Interviewer: The target is the FAD assembly factor SdhE, from Alphaproteobacteria: MKTIHKKLLYQSCYIGSKENDLIFGGFAKRYLQVLTQKELELYQDLLSHSDGDLYRWVTRAQPFPHKYQGRLSQLLIEYSLEIGVS

The starting binder is a nanobody, numbered sequentially along its chain: QVQLVESGGGLVQAGGSLRLSCAASGRTSSINGTGWFRQAPGKERDIVAAIGRGDTPPYYADSVKGRFTISRDNAKNTVYLQMNSLKPEDTAVYYCNALLRNASGGPRYDSWGQGTQVTVSS

A model of the two together, with the target as the first chain:
């Protein structure tokens, strides 16, 4: 696993809430190494948002902002559905 | 703001032990996770171990599993890295990193310590 992936995995596992740590930590473990460089940069930017925003977007309580819409957000939504959160 | 100060580095023979400390001050309630990283000359800074607030188990790099233990003392706002069975390849500057809460939706950021040198002689 490359250095950038290790840093993002660390950030994803320790977001701060039980739900987000489970969703984003699990997502990162499965998908980080198959994301494109552009998607990795987008994911890093996504993680700069509040815990509440991240939860609302990934559980579909609100749509992702347009800049994140695409394969990345689709994979996040699919992962959240797969593990049964929301 | 959060300030981190590492201590406990030094020179040790192979097979020996050291305990690193990362003491946090300032808004320590905003820390959601703490990690130890290391950087050897000519290499990238790489994660060694990490610990969070919640139920997520500590993380260890494969190269240190079974030899290093990360722990937290909340009363002292300090995270420790117990390093046993040290090898020359563990020689590096060790840095502490704190992941900070981004509750207001502002830019997420982390805080780094100054680093502490660990040298393992053969």
């Amino acid at each position: 696993m490359k250095t950038i992936h290790k840093k993002l995995l660390y950030q994803s596992c320790y977001i701060g809430s039980k739900e987000n740590d489970l969703i984003f930590g699990g997502f990162a473990k499965r998908y980080l190494q198959v994301l494109t460089q552009k998607e990795l940069e987008l994911y890093q930017d996504l993680l700069s948002h509040s815990d509440g925003d991240l939860y609302r977007w990934v559980t579909r309580a609100q749509p992702f902002p347009h800049k994140y819409q695409g394969r990345l957000s689709q994979l996040l939504i699919e992962y959240s559905l797969e593990i049964g959160v929301s | 703001q959060v300030q981190l100060v590492e201590s406990g580095g030094g020179l040790v023979q192979a097979g020996g032990s050291l305990r690193l400390s990362c003491a946090a001050s300032g808004r320590t309630s905003s820390i959601n996770g703490t990690g130890w990283f290391r950087q050897a000359p000519g290499k990238e800074r790489d994660i060694v171990a990490a610990i969070g607030r919640g139920d997520t188990p500590p993380y260890y790099a494969d190269s240190v599993k079974g030899r290093f233990t990360i722990s937290r003392d909340n009363a002292k706002n300090t995270v420790y890295l117990q390093m046993n069975s040290l090898k020359p390849e563990d020689t590096a500057v060790y840095y502490c990193n704190a992941l900070l809460r981004n509750a207001s939706g502002g830019p997420r950021y982390d805080s780094w310590g100054q680093g502490t040198q660990v040298t393992v002689s053969s």

Where do they meet?

Designer: Along a target helix bearing Lys6, Lys7, Tyr10, Gln11 and Tyr14, the following loop from Ile15, and a second patch around Ser48 and Asp51. All three binder CDRs take part, as does the framework. Every structure and binding change here is a computational prediction, not an observation. Each mutant is built on, and compared with, the best design so far: the incumbent.

Interviewer: True or false: D55G, in CDR2, would favor binding.

Designer: False; predicted binding is about the same. Binder Asp55 only grazes target Lys18, so glycine seems to forfeit little, although binder Arg108 also loses contacts with target Ser48. The incumbent stays.

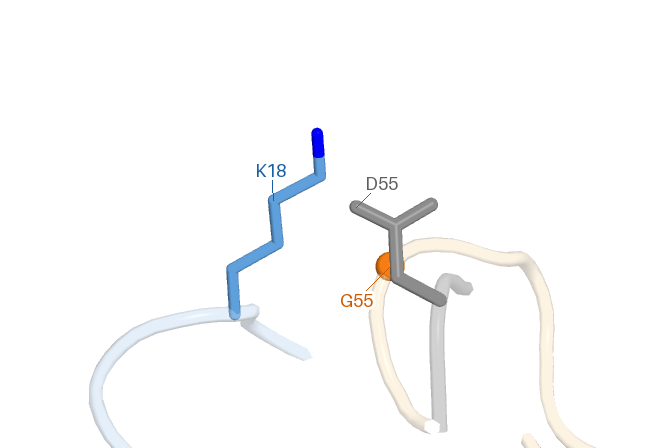
D55G near target Lys18, with the old side chain gray, the new one orange and target residues blue. Each close-up shows one of several predicted models, with close polar atoms joined by dashes; some don't hold up in repeat predictions, and the text doesn't count them.

Interviewer: Estimate whether L99V with R108V, both in CDR3, improves, impairs or maintains binding.

Designer: It likely impairs it severely. Binder Leu99 rests against target Tyr10 and Gln11, while Arg108 hydrogen-bonds to the backbone of target Leu47 and Ser48. The mutant has no reliable docked position. Short valines may not reach, but either swap could be responsible.

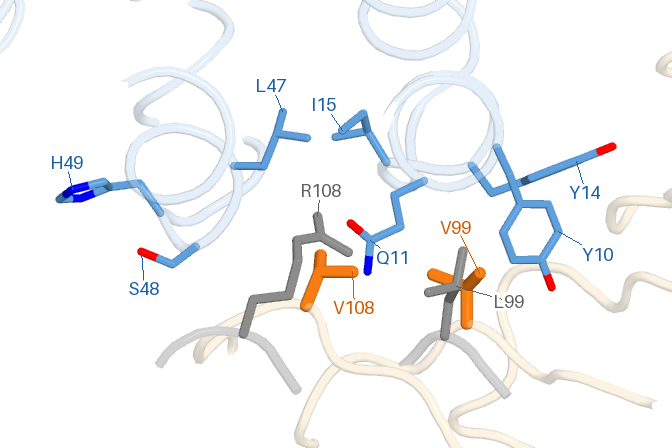
L99V and R108V with target Tyr10, Gln11, Leu47 and Ser48.

Interviewer: Would G105T, also in CDR3, be expected to raise or lower binding?

Designer: Neither, most likely. Binder Gly105 just brushes target Ser50, and threonine finds no lasting partner, suggesting a peripheral position. Glycine stays.

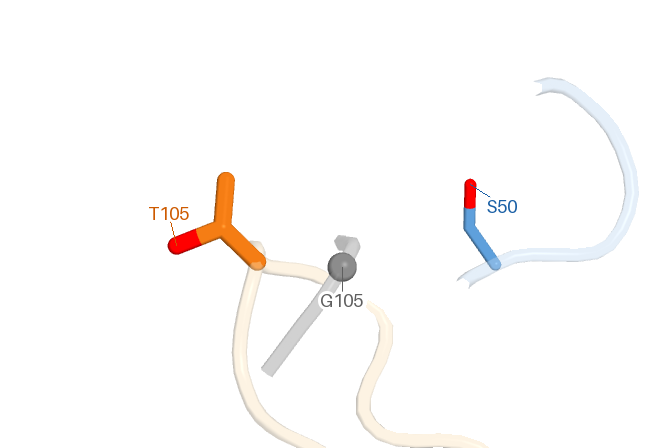
G105T near target Ser50.

Interviewer: Is R108K likely to harm binding?

Designer: No, it is likely beneficial, and becomes the incumbent. Lysine gives up arginine's hydrogen bond to target Leu47 but keeps the backbone pairing with Ser48. It adds a salt bridge to target Asp51, a hydrogen bond to the His49 backbone and contact with Ile15. Its compact charged tip may suit this spot better than arginine's broad one. Binder Tyr59 also engages target Tyr14.

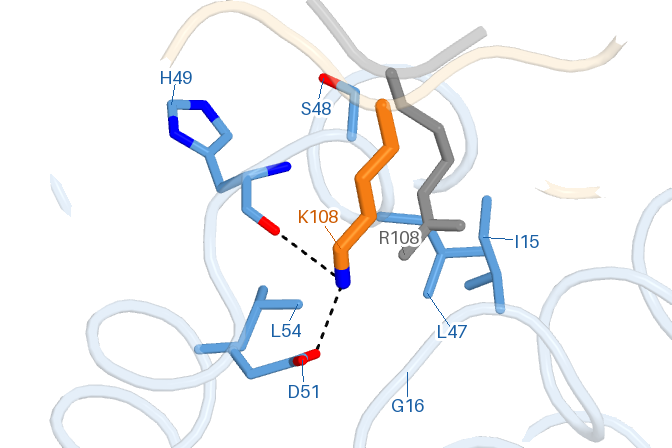
R108K with target Ile15, Leu47, Ser48, His49 and Asp51.

Interviewer: Would P57Y in CDR2 with N97Y in CDR3 be a gain or a loss?

Designer: A large predicted loss. Binder Pro57 makes a backbone hydrogen bond with target Tyr14, and Asn97 touches and hydrogen-bonds to target Tyr10. No dependable complex emerges. The added rings may crowd these tyrosines, though I cannot divide the blame.

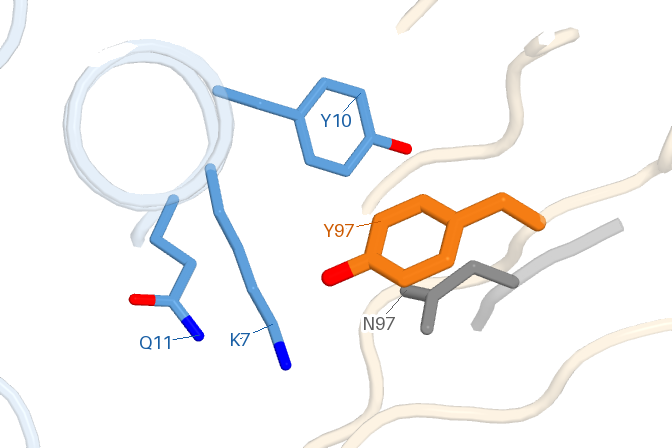
N97Y with target Lys7, Tyr10 and Gln11.

Interviewer: Does G33A in CDR1 with D110E in CDR3 reduce affinity?

Designer: No, predicted affinity holds, and the incumbent stays. Glutamate preserves binder Asp110's salt bridge to target Lys7, so either acid seems to serve. Alanine leans on target Tyr14, which glycine only skims, but binder Asn32 and Leu99 lose nonpolar contact with target Ile15, and Leu99 leaves Tyr14.

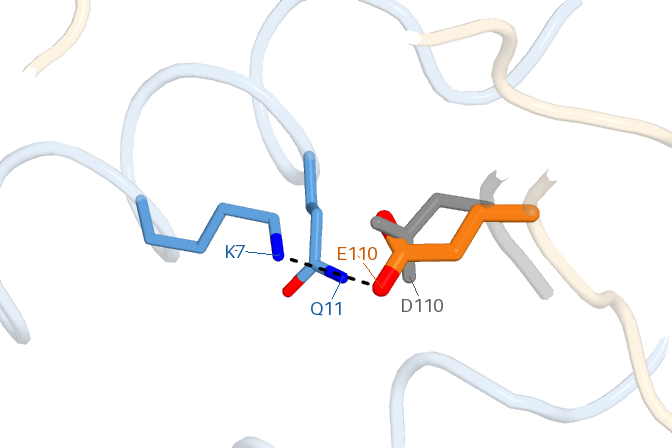
D110E with target Lys7 and Gln11.

Interviewer: True or false: G33A alone would favor binding.

Designer: False; predicted binding is essentially unaffected. The methyl again meets target Tyr14, and Asn32 and Leu99 lose the same contacts. Binder Ala50 and Thr56 gain hydrogen bonds to target Tyr14 and Asp21, respectively. It looks like an even trade, and glycine stays.

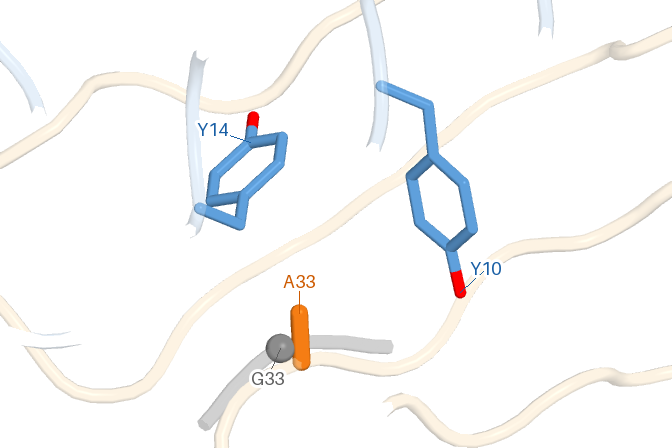
G33A with target Tyr10 and Tyr14.

Interviewer: Estimate the effect of G52V, in CDR2, together with K108H.

Designer: They likely impair binding badly, and the docking becomes uncertain. Binder Gly52 lies at the edge of target Tyr14, perhaps without room for valine. Histidine is shorter than lysine and mostly uncharged, so it could lose the bridge to target Asp51. Neither swap is isolated.

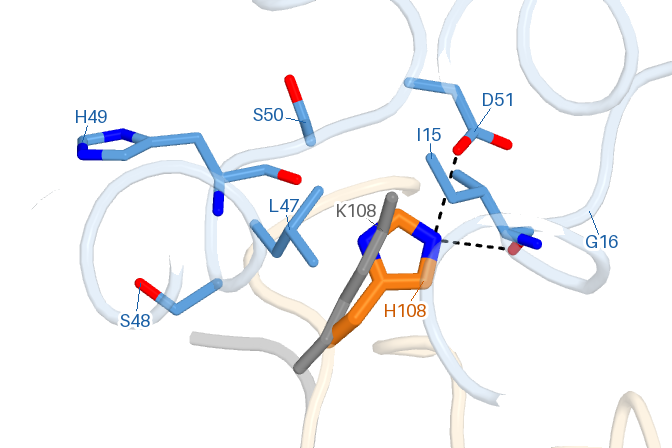
K108H with target Ile15, Ser48, His49 and Asp51.

Interviewer: Would T34P in CDR1 with P58L in CDR2 be expected to raise or lower binding?

Designer: Lower it sharply, most likely. Binder Thr34 and Pro58 make only glancing contact with target Tyr10 and Tyr14, respectively, yet the mutant has no convincing placement. Those contacts don't explain it; adding or removing a proline may distort the backbone.

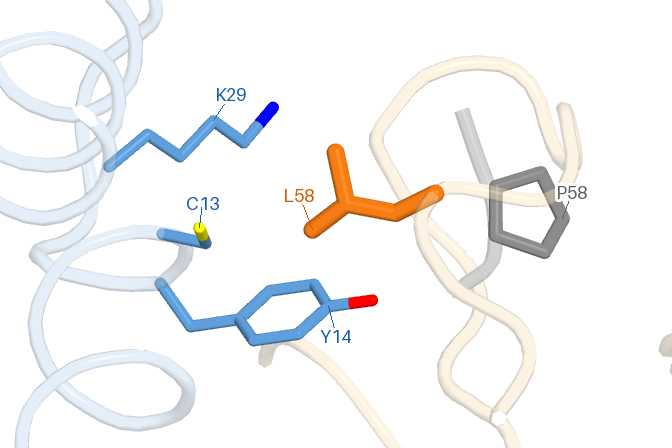
P58L with target Cys13, Tyr14 and Lys29.

Interviewer: Is T34R likely to be harmful?

Designer: No, likely neutral, so threonine stays. Arginine hardly reaches target Tyr10, just like threonine, which suggests the side chain points away from the interface.

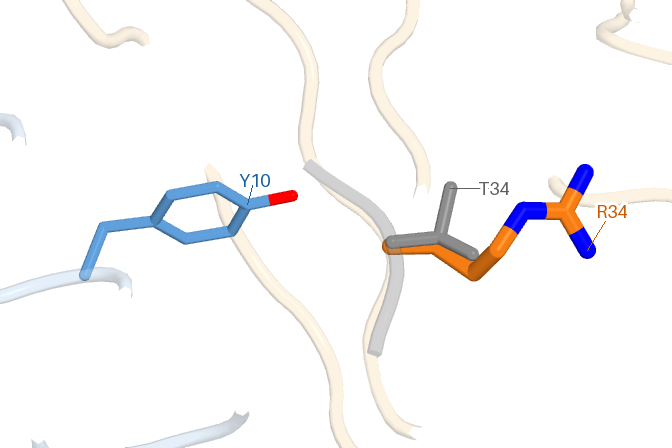
T34R near target Tyr10.

Interviewer: Would T34W with D55Y be a gain or a loss?

Designer: A predicted gain, and both enter the incumbent. Tryptophan remains marginal to target Tyr10. Binder Asp55, which by now forms a salt bridge with target Lys18, gives way to a ring that lies against that lysine, plausibly along its hydrocarbon stem. Binder Arg53 gains a hydrogen bond to the target's Gly16 backbone, and Asp110 one to target Gln11. Neither swap can claim the credit alone.

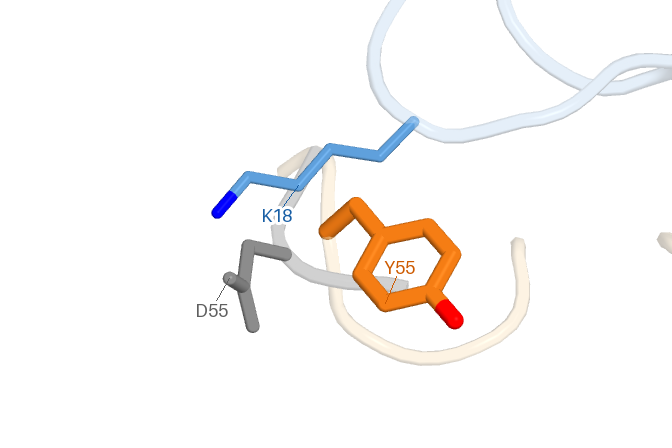
D55Y with target Lys18.

Interviewer: On this incumbent, does G33A reduce affinity?

Designer: Yes, predicted affinity falls. Alanine again presses on target Tyr14, but now binder Tyr59 as well as Leu99 slips off that ring, and Asn32 loses its nonpolar contact with target Ile15. New contacts elsewhere evidently don't compensate. A swap tolerated earlier may become costly once its neighbors change.

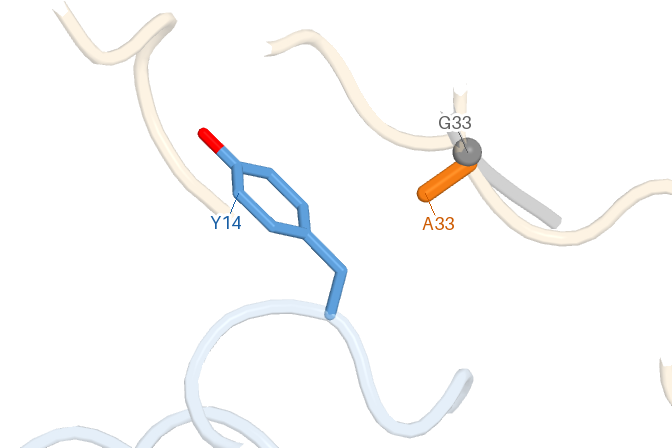
G33A with target Tyr14.

Interviewer: True or false: N97M would favor binding.

Designer: False; it is predicted to disfavor binding strongly, leaving no trustworthy arrangement. Methionine lacks the amide that lets binder Asn97 hydrogen-bond to target Tyr10. Together with the earlier tyrosine mutant, this suggests the position needs something small and polar.

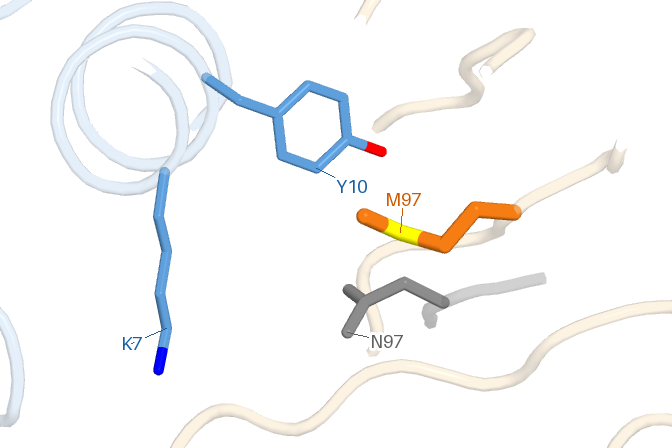
N97M with target Lys7 and Tyr10.

Interviewer: Estimate whether A50V, in CDR2, improves, impairs or maintains binding.

Designer: It likely impairs it greatly. Valine touches target Tyr10 and Tyr14 as alanine does, but binder Thr56 and Pro57 lose their hold on Tyr14, and Ile47 leaves target Lys6. The extra bulk probably wedges the surfaces apart.

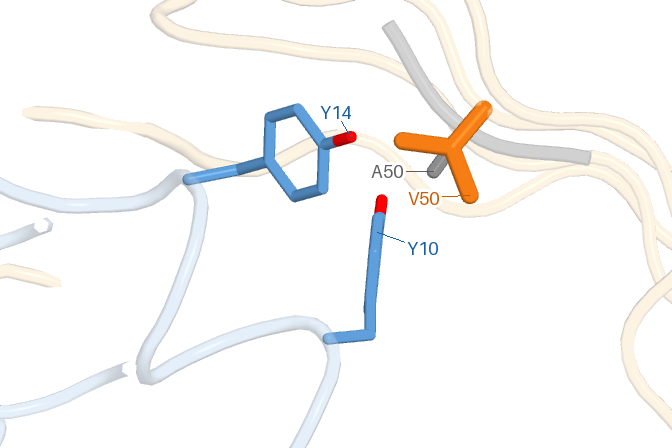
A50V with target Tyr10 and Tyr14.

Interviewer: Would P107E, in CDR3, be expected to raise or lower binding?

Designer: Raise it, most likely, making a new incumbent. Binder Pro107 sits against target Ser48, whereas glutamate scarcely meets it, so the contacts don't explain the gain. A freer backbone beside Lys108 is one possibility.

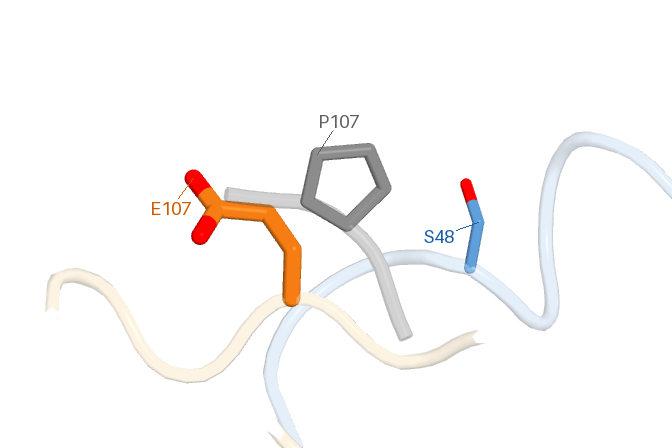
P107E near target Ser48.

Interviewer: Is K108R likely to be harmful?

Designer: Yes, likely very harmful. Arginine hydrogen-bonds to the backbone of target Ile15, Leu47 and His49, but loses lysine's bridge to Asp51 and its pairing with Ser48. Binder Thr56, Pro57 and Tyr59 also lose contacts with target Tyr14, suggesting the whole nanobody shifts. Lysine stays.

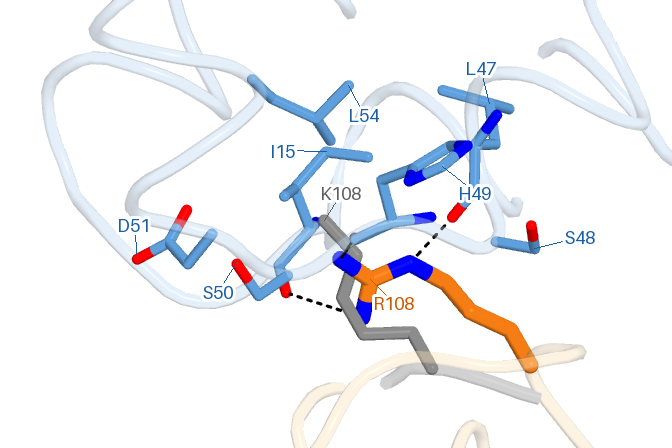
K108R with target Ile15, Leu47, Ser48, His49 and Asp51.

Interviewer: Would G52F be a gain or a loss?

Designer: A heavy predicted loss, with no settled binding mode. Binder Gly52 only skirts target Tyr14, but a light contact need not mean spare room. As with the earlier valine mutant, added bulk may clash or deform CDR2.

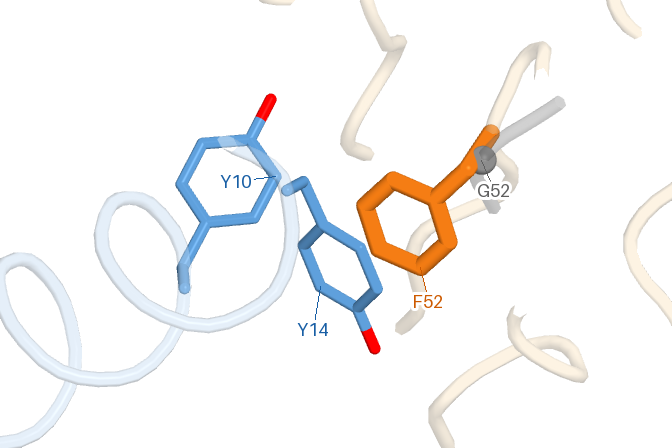
G52F with target Tyr10 and Tyr14.

Interviewer: Which design comes out best?

Designer: The one carrying T34W, D55Y, P107E and R108K, predicted to bind far better than the start, with a confidently modelled interface: QVQLVESGGGLVQAGGSLRLSCAASGRTSSINGWGWFRQAPGKERDIVAAIGRGYTPPYYADSVKGRFTISRDNAKNTVYLQMNSLKPEDTAVYYCNALLRNASGGEKYDSWGQGTQVTVSS

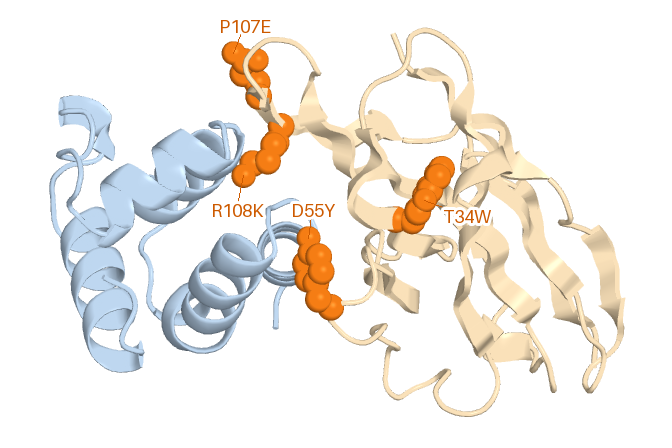
The final complex, with the target pale blue, the binder pale orange and side chains that differ from the start as orange spheres.

Interviewer: What does this target want from a binder?

Designer: The predictions favor a close fit around target Tyr10 and Tyr14. On the binder, that means small, polar Asn97, tiny Ala50, glycine at 33 and 52, hydrophobic Leu99, and backbone hydrogen bonds from Gly35, Pro57 and Tyr59. They favor lysine at 108, reaching target Asp51, with glutamate preceding it. Acids at binder positions 46 and 110 pair with target Lys6 and Lys7. Tyr55, lying against target Lys18, is favored in combination with Trp34.

The predictions argue against extra bulk at binder positions 50, 52 and 97, against arginine at 108 despite its matching charge, and, less certainly, against adding or removing prolines at 34 and 58. Above all, they disfavor swaps that gain a local contact while loosening the hold on target Tyr14.